Side-chain edits in a nanobody against a bacterial nucleotidyltransferase

The target was a bacterial nucleotidyltransferase with this sequence: MENRLKYKIHQYADAVQNFEESLSIDFNKYPEVVIDSLKSGRVQKFKFCVELLWKTIKIYLWEINGIDSKSPKIVVKDFFNLDNCSVQEYEKLIEMLNDRNKLSHIYSKEQFEEIYNRVVQTLPVFLKVKKVLL

The starting nanobody, numbered sequentially along its chain, was: QVQLVESGGGLVQAGGSLRLSCAASGFTFSKYAMRWYRQAPGKEREWVAAISSPRNRTYYADSVKGRFTISRDNAKNTVYLQMNSLKPEDTAVYYCNVYLNPPGIGILDYWGQGTQVTVSA

All structures and binding effects described here were predicted by computation, and none was measured.

The first candidate was S53F/N101L. In the starting design, which served as the baseline, binder S53 in CDR2 hydrogen-bonded through its backbone to target N65, while binder N101 in CDR3 lay against target Y60 and hydrogen-bonded to the backbone of target V132. The pair was predicted to be deleterious and was dropped. No reliable bound structure emerged. Added bulk at 53 or the loss of a polar group at 101 could have been responsible, but the two effects could not be separated.

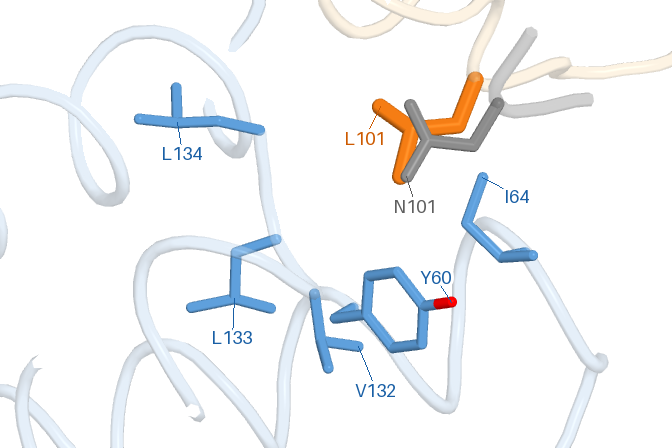
The N101L edit near target Y60 and V132, with the old side chain in gray, the new one in orange and target residues in blue. Here and below, any dashes link polar atoms that lie close in one sampled model; the description keeps to bonds found in a majority of the models.

The next candidate, R35W/Y59W, introduced two tryptophans. Binder R35 in CDR1 had hydrogen-bonded to the backbone of target W62 and E63, and binder Y59 in CDR2 had rested on target W62. The calculation strongly disfavored this candidate and could not place it with confidence. Tryptophan cannot reproduce the way arginine reaches backbone carbonyls, which may explain the result, although crowding at 59 was also possible.

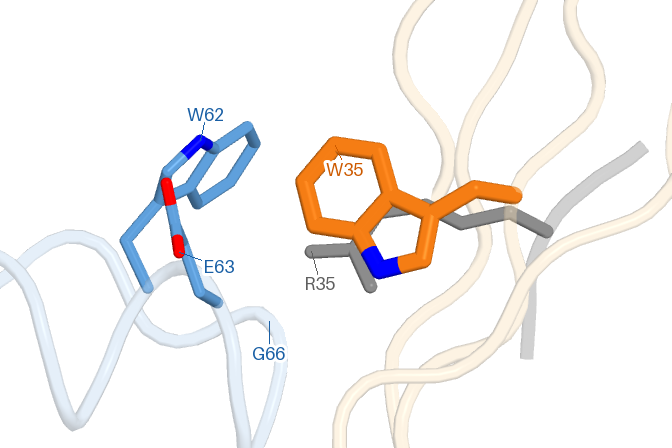
The R35W edit beside target W62, E63 and G66.

I107W enlarged a CDR3 residue that had touched a hydrophobic patch made of target L5, Y60 and I64. This candidate was a much poorer predicted binder, and the baseline stayed. There was no trustworthy structure to inspect, but the fused rings of tryptophan may have been too large or awkwardly shaped for the patch.

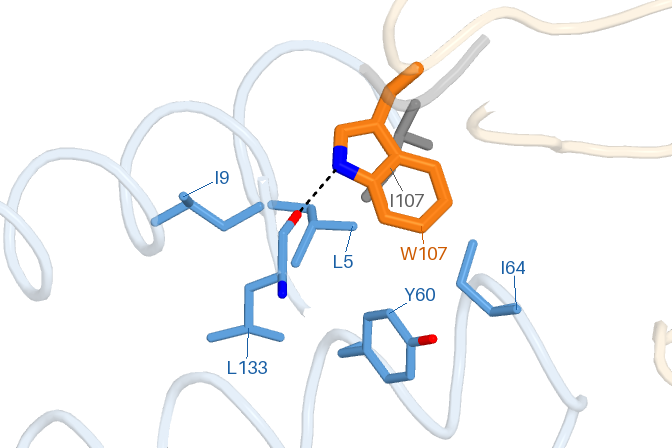
The I107W edit with target L5, I9, Y60 and I64.

N101H put an imidazole ring in place of the binder amide that had contacted target Y60 and the backbone of V132. The edit was predicted to be beneficial and entered the baseline. Histidine both packed against target Y60 and hydrogen-bonded to it, touched target L133, and formed a hydrogen bond to the backbone of target L134. It probably suited this site because it offered a flat packing surface while remaining able to donate and accept hydrogen bonds.

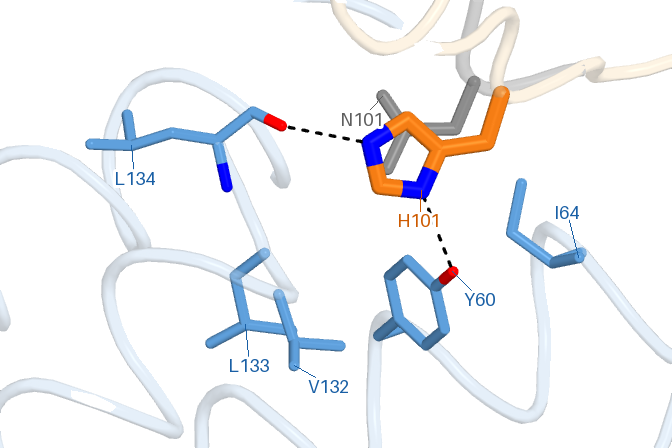
The N101H edit among target Y60, V132, L133 and L134.

S52Y changed a small CDR2 residue that had sat against target G66. It was predicted to be strongly deleterious and was discarded. The complex could not be modelled reliably. Since glycine lets a partner come very close to its backbone, a plausible reading is that there was room for serine but not for a tyrosine ring.

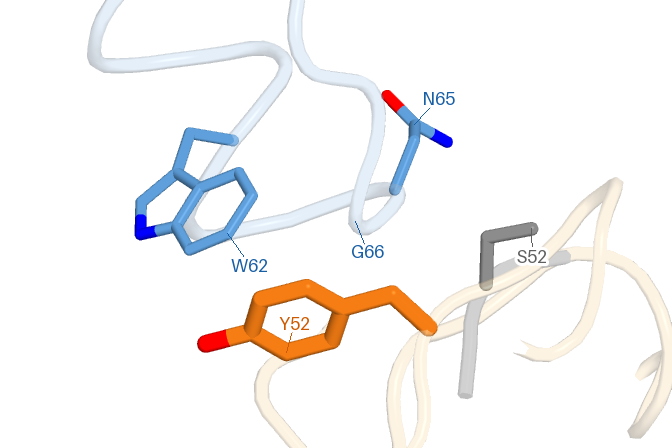
The S52Y edit near target W62, N65 and G66.

I107F replaced the binder isoleucine that, in the current baseline, touched target L5 and Y60. The calculation favored it, and it was carried forward with N101H. Phenylalanine spread across target L5, K6, I9, Y60 and I64. Elsewhere, binder R55 gained a salt bridge with target D78, and binder Y99 and H101 both reached target I64. Given the earlier tryptophan result, the patch seemed to reward a particular fit, with a single nonpolar ring covering more of it than isoleucine without overfilling it.

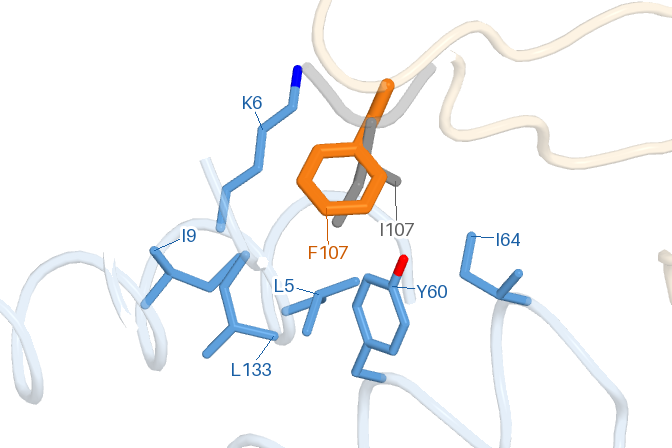
The I107F edit with target L5, K6, I9, Y60 and I64.

Y99L/P103R altered two CDR3 positions. Binder Y99 had lain against target E2, E63 and I64, whereas P103 had no consistent partner on the target. The candidate was a better predicted binder, so both edits joined the baseline. Leucine kept the same neighbors as tyrosine, and arginine only grazed target N84. These contacts did not explain the gain, and neither edit could be credited alone.

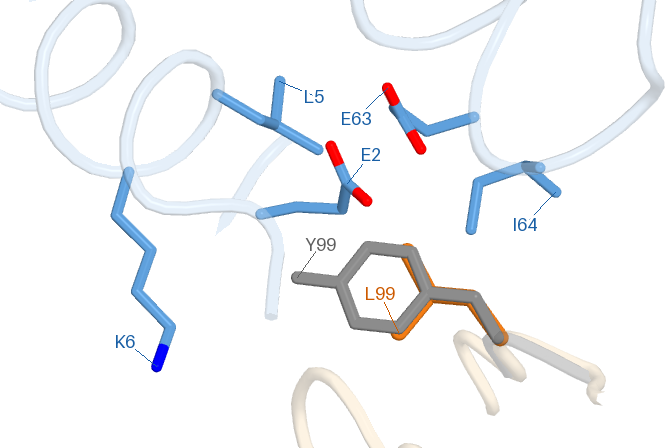
The Y99L edit beside target E2, E63 and I64.

L108K placed a positive charge at a CDR3 position that had made no lasting contact with the target. It was strongly disfavored by the calculation and was not kept. The lysine merely brushed target E2, and binder H101 lost its packing against target I64. The leucine may have supported the shape of CDR3 from within the nanobody, a role for which a nearby opposite charge would be little compensation.

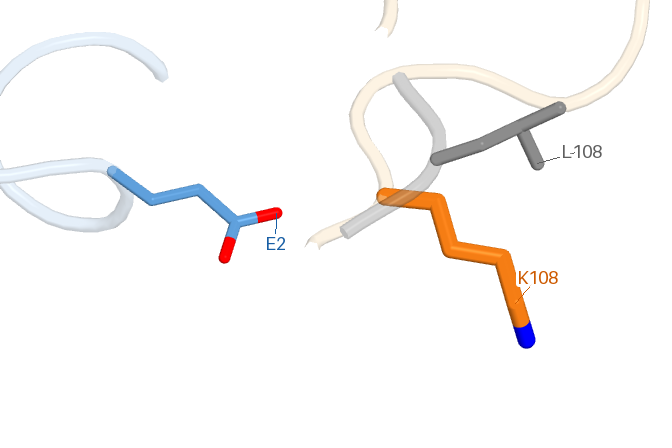
The L108K edit near target E2.

In F107I/D109T, the binder phenylalanine covering target L5, I9, Y60 and I64 went back to isoleucine, and a CDR3 aspartate with no stable target contact became threonine. The combination was predicted to be deleterious, leaving the baseline unchanged. Binder T109 hydrogen-bonded to target E2, but I107 reached only target L5 and I64, and binder L99 lost touch with target I64. Reduced hydrophobic packing appeared to outweigh any value of the new bond.

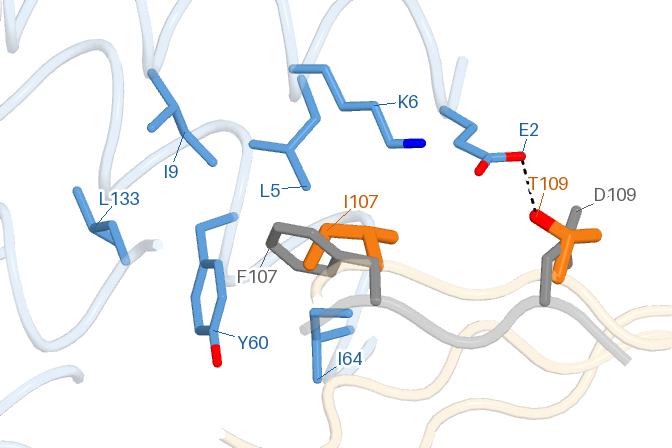
The F107I/D109T edits with target E2, L5, I9, Y60 and I64.

F107I was then made alone, removing the ring from target L5, I9, Y60 and I64. This gave a poorer predicted binder, and phenylalanine stayed. Isoleucine packed only against target L5, although its backbone hydrogen-bonded to target K6. The reversal supported the inference that broad coverage of the patch mattered.

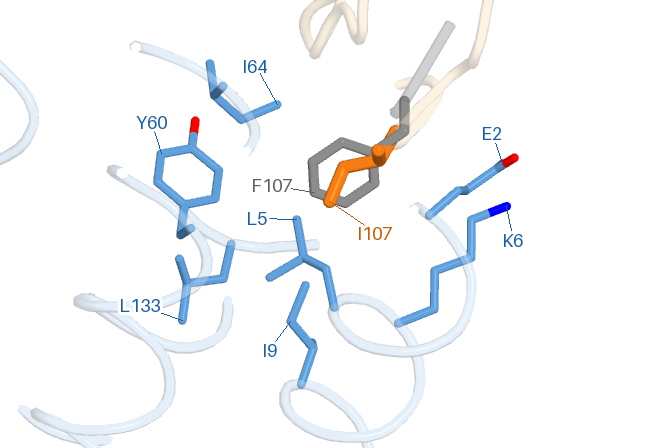
The F107I edit near target L5, K6, I9, Y60 and I64.

S53A removed the hydroxyl from a binder serine whose backbone hydrogen-bonded to the backbone of target N65. The edit was predicted to be neutral and was not adopted. Alanine made the same bond, as expected of a main-chain interaction, so the hydroxyl seemed dispensable.

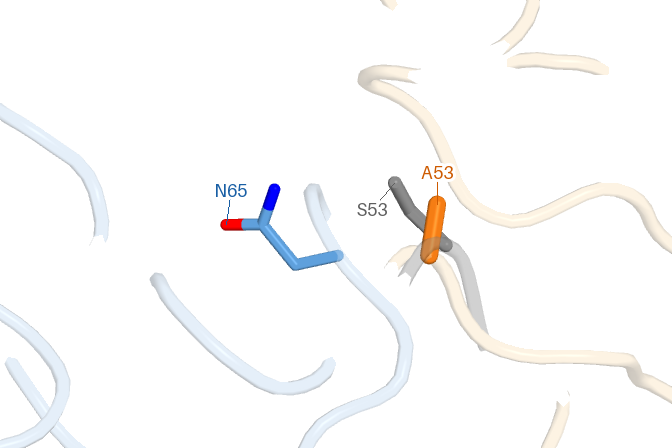
The S53A edit beside target N65.

A33F/F107I added a ring in CDR1 and removed one in CDR3. Binder A33 had touched target N65 and shared a backbone hydrogen bond with target I64, while F107 had covered the hydrophobic patch. The calculation strongly disfavored the pair, and it was set aside. Binder F33 kept the backbone bond and contacted target W62, N65 and G66, while I107 again met only target L5 and K6. Binder R35 exchanged its bond to the target W62 backbone for a salt bridge with target E63, and binder P54 and R55 lost their respective contacts with target L82 and D78. Disturbing CDR2 and CDR3 together may have accounted for the size of the loss.

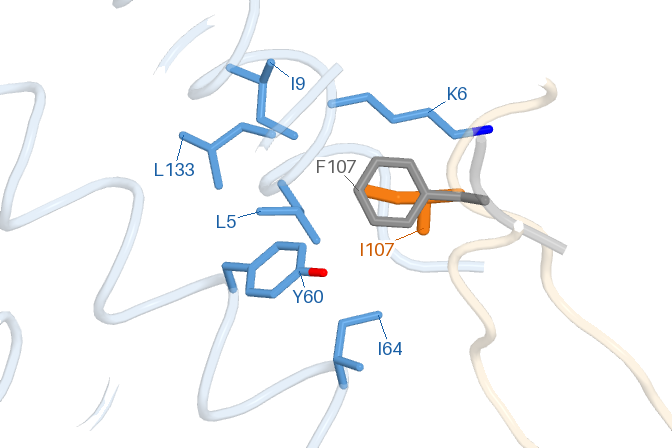
The F107I edit of A33F/F107I, with target L5, K6, I9 and Y60.

S53A/F107I changed both the binder serine bonded to target N65 and the phenylalanine lying on the patch. It was a poorer predicted binder than the baseline, which was retained. Alanine preserved the backbone bond, and isoleucine touched target L5 and K6, with a backbone hydrogen bond to the latter. Binder H101 no longer reached target I64. Judging from the single edits, the missing ring was the likely cause.

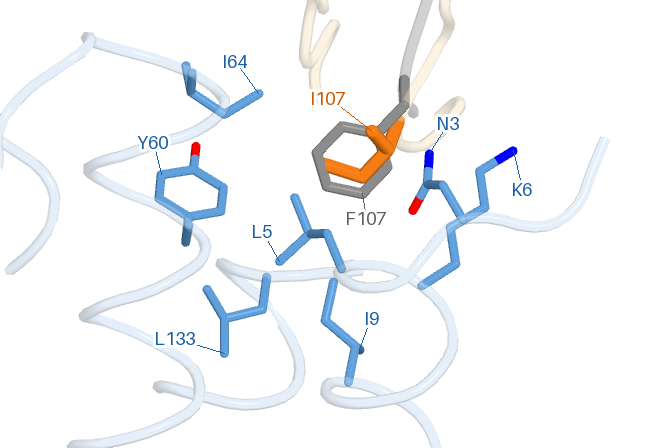
The F107I edit of S53A/F107I, with target L5, K6, Y60 and I64.

D109T on its own removed the charge from a binder residue that had no persistent target partner. The calculation was essentially indifferent, and aspartate remained. Threonine hydrogen-bonded to target E2, which binder F107 now also touched. A bond to a flexible, probably exposed glutamate may have added little because water competes for it.

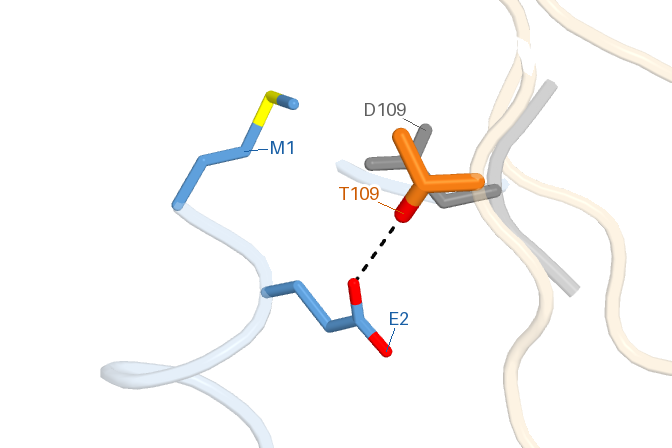
The D109T edit near target M1 and E2.

A33F/S53A changed two binder residues whose backbones bonded to target I64 and N65, respectively. It was predicted to be neutral and was not carried forward. Both bonds survived, and binder F33 lay against target W62, N65 and G66. As before, binder R35 traded its target W62 bond for a salt bridge with E63, and CDR2 lost its contacts with target L82 and D78. Gains and losses may have cancelled here, suggesting that the ring at 33 was tolerable while F107 was in place.

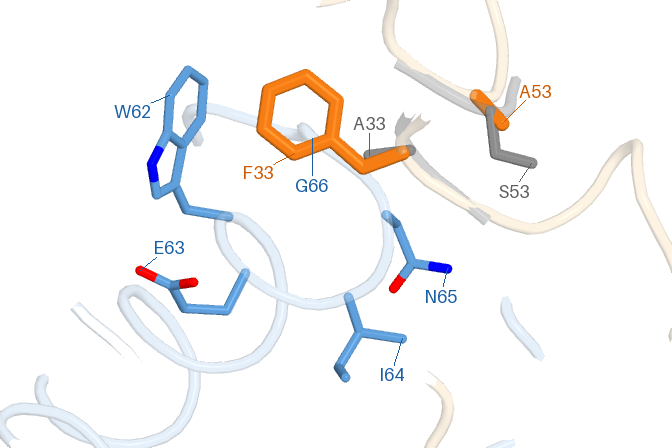
The A33F/S53A edits with target W62, I64, N65 and G66.

The best design overall carried Y99L/N101H/P103R/I107F. It was a far better predicted binder than the start, although its interface was modelled with only moderate confidence.

Its sequence was: QVQLVESGGGLVQAGGSLRLSCAASGFTFSKYAMRWYRQAPGKEREWVAAISSPRNRTYYADSVKGRFTISRDNAKNTVYLQMNSLKPEDTAVYYCNVLLHPRGIGFLDYWGQGTQVTVSA

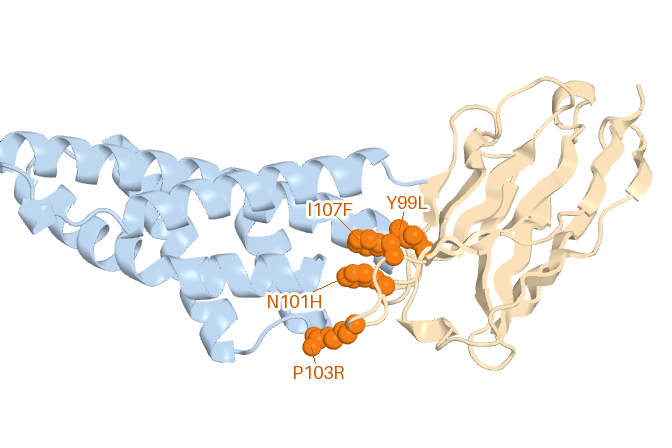
The whole final complex, with the target in pale blue, the binder in pale orange and the side chains that differ from the start as orange spheres.

Taken together, the predictions favored a binder whose CDR3 covered the target surface around L5, I9, Y60 and I64. The clearest preferences were phenylalanine at binder position 107, over both isoleucine and tryptophan, and histidine at 101, which combined packing with hydrogen bonds to target Y60 and L134. Binder L99 and R103 were favored as a pair but never tested separately.

The rest of the modelled interface held target residues W62 through D68, using backbone hydrogen bonds from binder K31, A33 and S53, an arginine at 35, a small residue at 52 and a tyrosine at 59. Binder P54 and R55 added contacts with target L82 and D78. The predictions argued against tyrosine at 52, lysine in place of leucine at 108, and the pairs R35W/Y59W and S53F/N101L. They tolerated alanine at 53 and gave no clear reward for a hydrogen bond from position 109 to target E2.